Mutating a minibinder against a DUF1653 domain-containing protein

The target is a DUF1653 domain-containing protein from Gammaproteobacteria: MADFPHIQTAIPHRRYHYGDYSVTVLGDVQSGDDRDYVYVAAFVREGEAQPRLFVTAERTQGGTALRVVNATMDETLDVDPRWAKLEDLCEQALQTGAQLLGLEKETPYLLG

The starting design is an 81-residue minibinder: MKFKDLFKEENFKVLSKLLKKMRERAKEKNGGELSKEQSNSLMLGIIAAAFDRKSSEEKLSGDFGVDLDEFEKEFEELKNQ

The two are predicted to dock like this:
Amino acid sequence: MADFPHIQTAIPHRRYHYGDYSVTVLGDVQSGDDRDYVYVAAFVREGEAQPRLFVTAERTQGGTALRVVNATMDETLDVDPRWAKLEDLCEQALQTGAQLLGLEKETPYLLG
Amino acid sequence: MKFKDLFKEENFKVLSKLLKKMRERAKEKNGGELSKEQSNSLMLGIIAAAFDRKSSEEKLSGDFGVDLDEFEKEFEELKNQ
Repeated sequence: MADFPHIQTAIPHRRYHYGDYSVTVLGDVQSGDDRDYVYVAAFVREGEAQPRLFVTAERTQGGTALRVVNATMDETLDVDPRWAKLEDLCEQALQTGAQLLGLEKETPYLLG
Repeated sequence: MKFKDLFKEENFKVLSKLLKKMRERAKEKNGGELSKEQSNSLMLGIIAAAFDRKSSEEKLSGDFGVDLDEFEKEFEELKNQ
């Protein structure tokens, strides 16, 4: 069963419009779960309150893990120090979101 | 100052303090700890309001007792300390 991130406070480092989604990349995360987030990218569809997809970078014993979480999936895709870099996490989150949410023909638009 | 400008990097320290205050107020209105869903919605909703205020404003006030005009006032007060 998927273990969705529990965000108590966070700072938005990046935000995009991507098709009918808003993608918010959070840093400085204080979580309500036991995970140690470097970044959390949350994908929220227009008109909905809950994210449909999270792509996270998490500090683990084995290094910085790239994790994908949605209603049916909770997987660590890779472990590499690069995922602690904002630009690398953002690029990968958008690519993963495109594949999983069917946004390949859309262009992400950086809001700030 | 536009509401979205509050979310610029230069304001992160002040923003972090204010977000913690908003979370405590939401807990008070809720009568206890926020569920995971409530916690995520609150934080993402405040951030979303920086880019589309109208879409988030009613839910934040109704669900969490977060008034965006008060948020802006308190931000300015904290920034000027």

The site combines a loop near the start of the target chain, D3 to A10, with a surface of strands that includes I11, P12, H13, R15, T24 and A42. A second target loop carries Q50 and P51. The binder meets this site mainly with helix 3, while helices 1 and 2 touch the stretch around target Q8 to P12. All structures and binding outcomes here are computed estimates, and none has been measured. Each mutant is made from the best design so far and compared with it, and a mutation is carried forward only if it scores higher.

What does R23→K do in binder helix 2?

Prediction: The mutant scores below the starting design. Arginine rests against target Q8, and lysine keeps that contact while adding hydrogen bonds to the side chain and backbone of Q8. Binder S41 and M43 also gain contacts, so the interface offers no clear explanation for the decline.

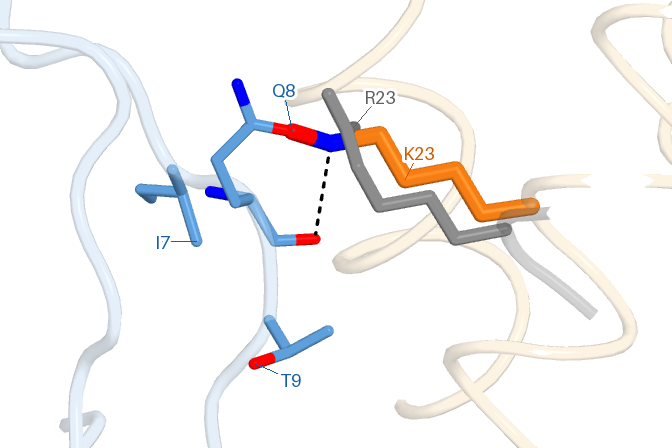
R23→K beside target I7, Q8 and T9, with the old side chain in gray, the new one in orange and target residues in blue. Only one of the repeated predictions is pictured each time, with dashes for its possible hydrogen bonds; a bond that most other predictions lack is treated as absent in the text.

How does L44→F fare in binder helix 3?

Prediction: It scores above the starting design and is carried forward. Leucine lies against target T24, A42 and P51. Phenylalanine keeps A42 and P51 and trades T24 for L26 and F54. The larger ring probably fills this hydrophobic patch more fully, outweighing the packing that binder E37 loses with target Q50 and binder I47 with target P12.

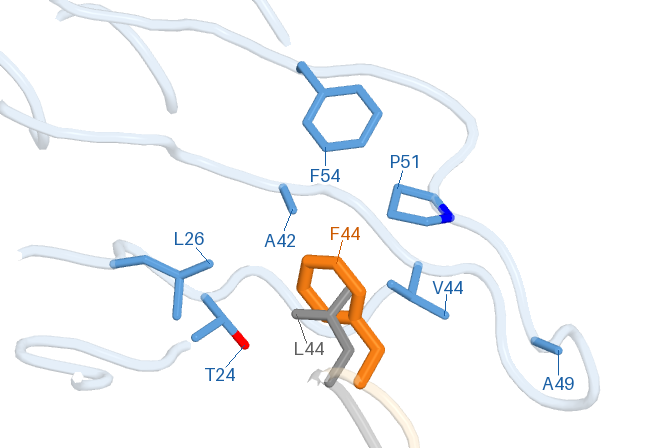
L44→F among target T24, L26, A42, V44, P51 and F54.

What follows from I47→Q, a turn further along helix 3?

Prediction: This mutant scores far below the best design so far. With F44 in place, binder I47 touches target T24, whereas glutamine touches target P12 instead. A likely cost is that a polar amide replaces a hydrophobic side chain at the interface without finding a hydrogen-bond partner on the target.

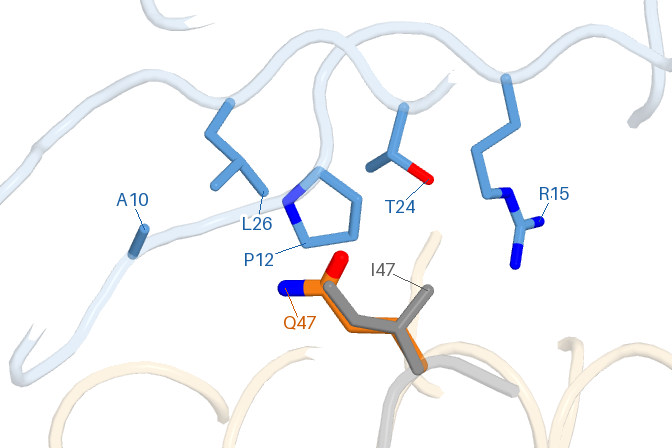
I47→Q with target A10, P12, R15, T24 and L26.

What is the effect of K36→T, early in helix 3?

Prediction: The mutation is expected to impair binding. Lysine forms a salt bridge with target D3, donates a hydrogen bond to the backbone of F4 and lies along F4 and H6. Threonine touches and hydrogen bonds to H6 alone, and seems too short to reach the earlier part of the target loop.

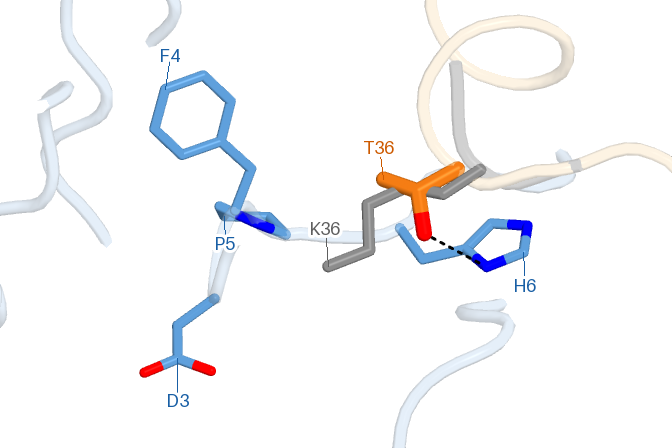
K36→T beside target D3, F4, P5 and H6.

How does the binder respond to N40→Y in helix 3?

Prediction: It scores below the best design so far. Asparagine hydrogen bonds to the target backbone at P5 and I7. Tyrosine keeps the P5 bond and reaches target Q50, P51 and F54, but its bond to I7 is gone, as is the one from binder S39. Holding the loop backbone appears to matter more than the added ring contacts.

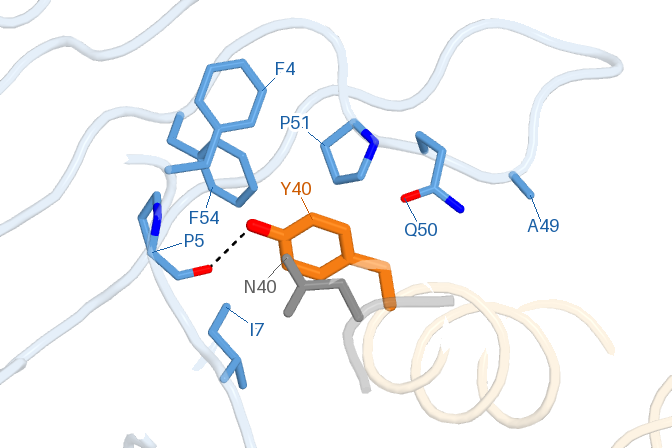
N40→Y with target P5, I7, Q50, P51 and F54.

What happens with F51→D, late in helix 3?

Prediction: The mutation is predicted to improve binding, and it joins F44 in the best design so far. Phenylalanine leans on target R15 and L111. Aspartate gives up that packing and forms a salt bridge with R15, suggesting that pairing with the arginine's positive charge is worth more than covering it. Binder L15 also gains contact with target P12.

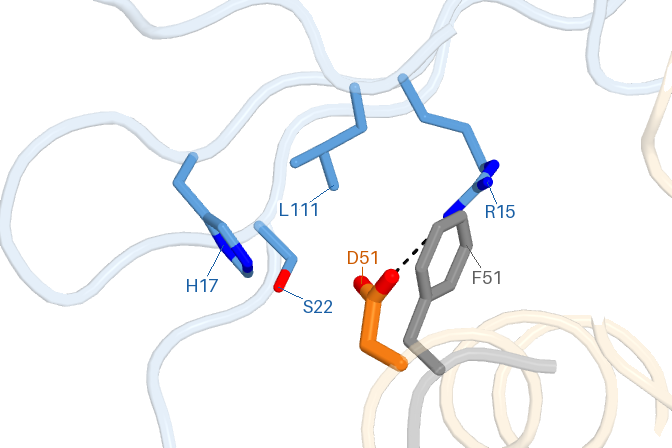
F51→D near target R15, H17, S22 and L111.

Where does F12→Y, in helix 2, leave the design?

Prediction: The mutant scores below the best design so far. Both rings sit against target I11 and H13, and tyrosine adds a hydrogen bond to H13. Elsewhere, binder L15 leaves target P12 while other contacts appear. These shifts do not clearly explain the result, but they show that an extra hydrogen bond need not raise the score.

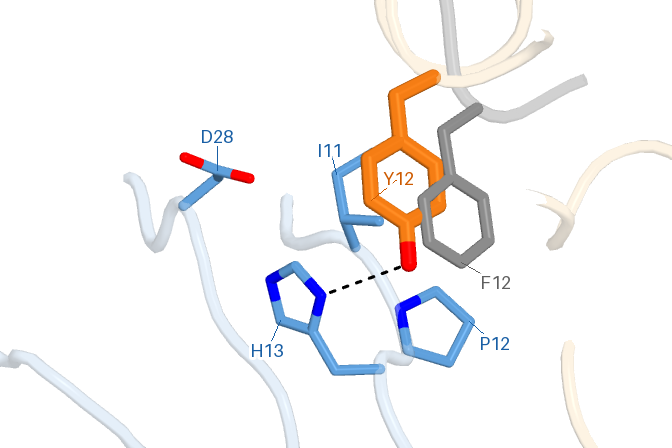
F12→Y with target I11, P12, H13 and D28.

And F12→R at the same position?

Prediction: It scores about level with the best design so far, so F12 stays. Arginine keeps the contacts with target I11 and H13, presumably because its long chain and flat end can substitute for a ring. Binder L15 again leaves target P12, so that loss alone is unlikely to explain the tyrosine result.

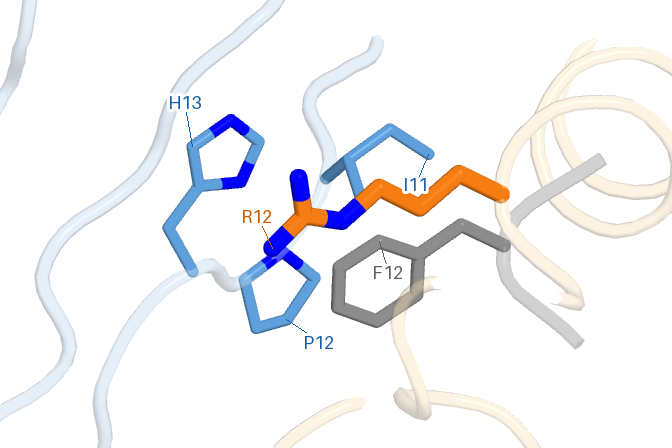
F12→R beside target I11, P12 and H13.

What does K36→F do in helix 3?

Prediction: Modelled binding is impaired. The ring lies against target F4 and H6 as lysine does, but it can form neither the salt bridge to D3 nor the hydrogen bond to the F4 backbone. Binder S39 also switches its hydrogen bond from target I7 to H6. Packing alone seems insufficient here.

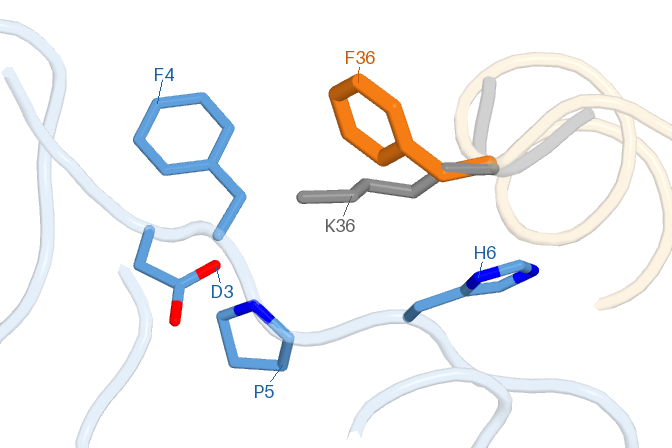
K36→F with target D3, F4, P5 and H6.

How does A50→L fare in helix 3?

Prediction: The mutant scores far below the best design so far. Alanine only grazes target R15, and leucine makes no consistent contact with the target. Binder F7 and D51 gain packing against R15, while binder M43 loses target I7. The extra bulk may disturb how the helices sit, though the contacts do not account for so large a drop.

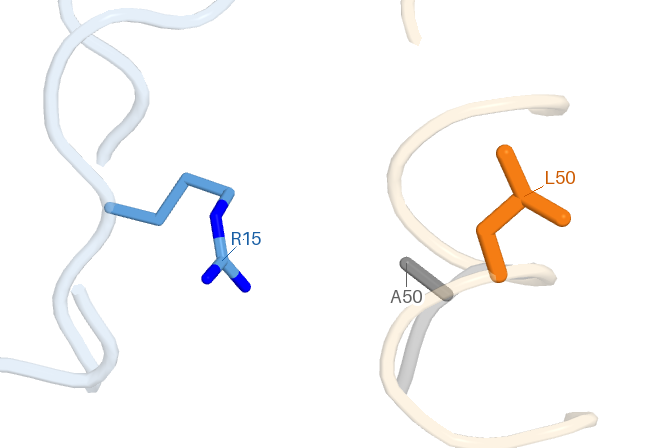
A50→L near target R15.

What comes of K36→Y in the binder?

Prediction: It is predicted to impair binding. Tyrosine touches target F4 and H6, but its hydroxyl replaces neither the D3 salt bridge nor the F4 backbone bond. Binder S39 and M43 also lose target I7, and binder F44 loses target F54, hinting that the disturbance spreads along helix 3.

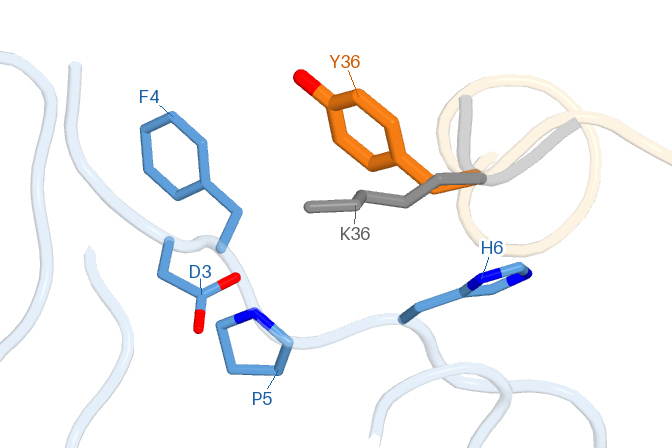
K36→Y alongside target D3, F4, P5 and H6.

What is the effect of F7→Y in binder helix 1?

Prediction: This mutant scores below the best design so far. Phenylalanine rests on target P12, and tyrosine keeps that contact while extending to target R15. No contact is lost, so the cause is unclear, although partly burying a hydroxyl with no partner on the target could carry a cost.

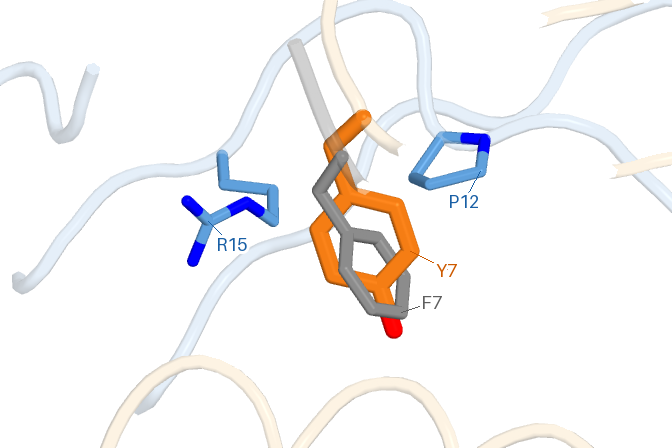
F7→Y with target P12 and R15.

How does D51→L in helix 3 compare?

Prediction: Leucine scores below aspartate. The salt bridge with target R15 disappears, leaving a hydrophobic contact with target L111. Together with the earlier replacement of phenylalanine, this supports the idea that charge pairing suits this position better than nonpolar packing.

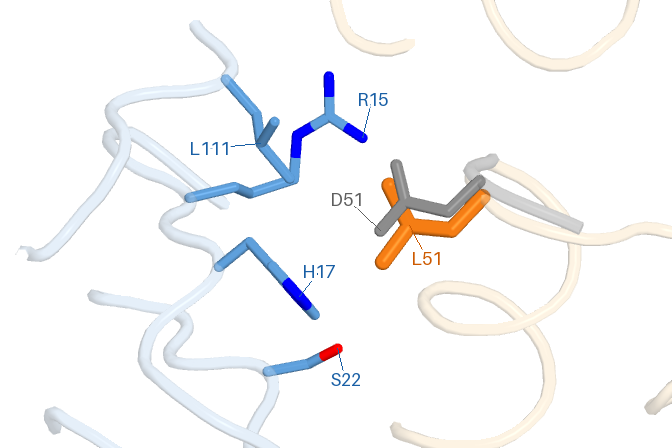
D51→L among target R15, H17, S22 and L111.

What happens when the binder carries K36→H?

Prediction: Computed binding is essentially unchanged, and K36 stays. Histidine lacks the salt bridge with target D3, yet it hydrogen bonds to the backbone of F4 and P5 and lies against F4, P5 and H6. Lysine and histidine share the F4 backbone bond that threonine, phenylalanine and tyrosine all lack, so this bond may matter more than the charge.

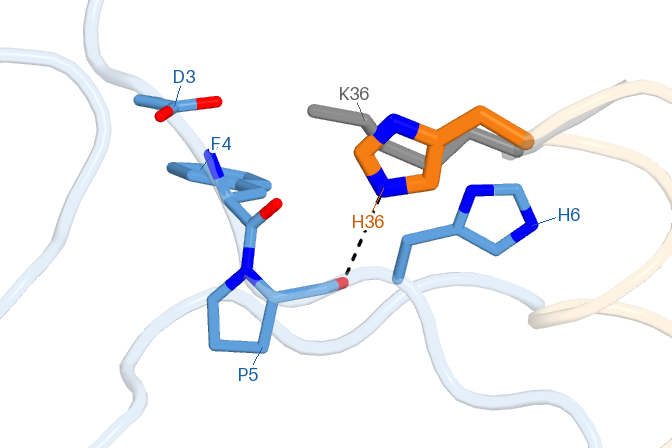
K36→H next to target D3, F4, P5 and H6.

What does M43→L do in the middle of helix 3?

Prediction: The mutation is expected to impair binding. Methionine spans target I7 and T9, while leucine keeps I7 and exchanges T9 for L26. Among other shifts, binder S39 loses its bond to the target I7 backbone and binder F44 loses target F54. The flexible, unbranched methionine probably fits better between the loop and its own neighbours.

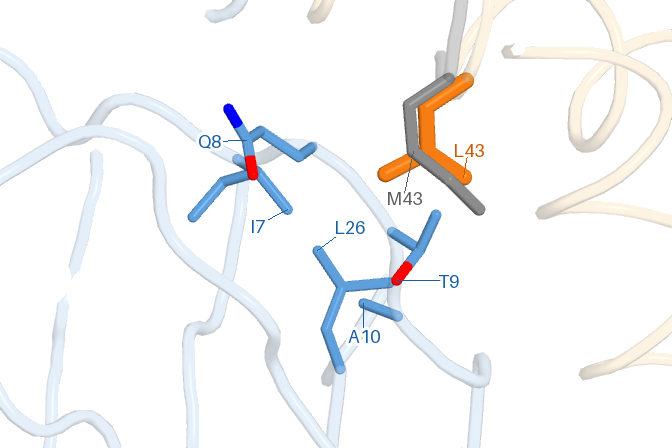
M43→L with target I7, Q8, T9, A10 and L26.

How does K20→L fare in binder helix 2?

Prediction: The score is much the same, and the mutation is not carried forward. Lysine and leucine both merely brush target T9. The position seems too peripheral for this swap from charged to hydrophobic to matter.

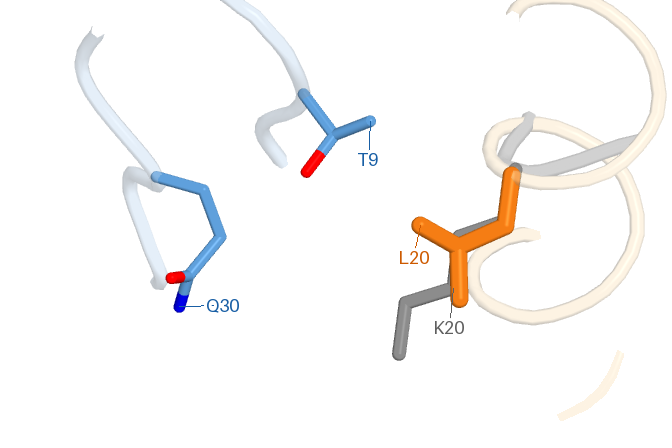
K20→L near target T9 and Q30.

What follows from F12→M in helix 2?

Prediction: The mutant scores below the best design so far. Methionine keeps the contact with target I11 but loses H13, which phenylalanine and arginine both reach. Binder L15 also loses target P12, and binder M43 loses target I7. Reduced coverage may contribute, though tyrosine shows that reaching H13 is not enough by itself.

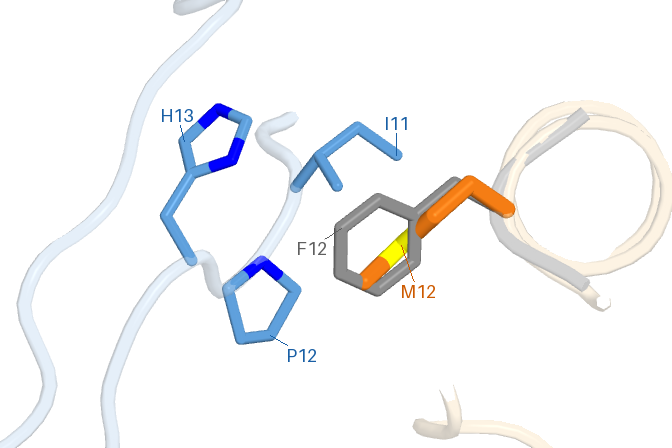
F12→M with target I11, P12 and H13.

The best design overall carries L44→F + F51→D, scores far above the starting design and has a confidently predicted interface. Its sequence is: MKFKDLFKEENFKVLSKLLKKMRERAKEKNGGELSKEQSNSLMFGIIAAADDRKSSEEKLSGDFGVDLDEFEKEFEELKNQ

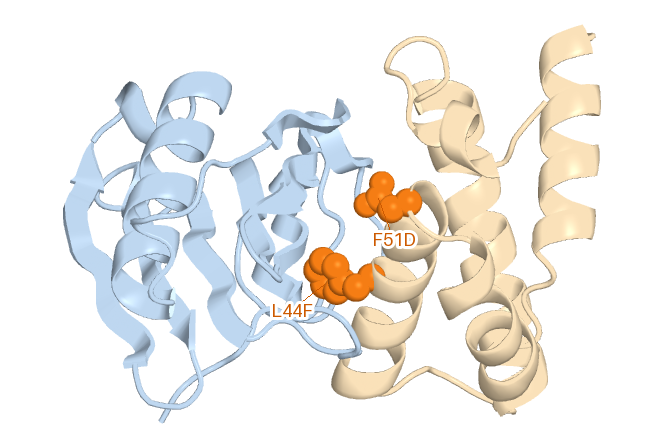
The whole final complex, with the target in pale blue, the binder in pale orange and the side chains from L44→F + F51→D as orange spheres.

What does this target want from a binder?

The predictions favor an interface carried by helix 3, with a hydrophobic middle and polar contacts at either end. In the middle, binder position 44 does better with phenylalanine than leucine, its ring settling against target L26, A42, V44, P51 and F54 in the final design. Beside it, the preferred residues are a flexible M43 against target I7 and T9 and a nonpolar I47 against target T24. At one end, an acidic side chain at binder position 51 pairs with target R15.

At the other end, the predictions favor hydrogen bonds to the backbone of the target's early loop: lysine or histidine at binder position 36 for target F4, binder S39 for target I7, and a compact N40 for target P5 and I7. Binder E37 and S41 hydrogen bond to target Q50, though neither they nor S39 are tested by mutation. Outside helix 3, the favored binder residues are F7 against target P12, phenylalanine or arginine at position 12 against target I11 and H13, and R23 against target Q8.

The predictions weigh most heavily against a polar glutamine at binder position 47 and a bulky leucine in place of A50. They also disfavor nonpolar side chains at position 51, tyrosine at positions 7 and 12, and mutations that give up hydrogen bonds to the target's loop backbone, even when new contacts appear in return.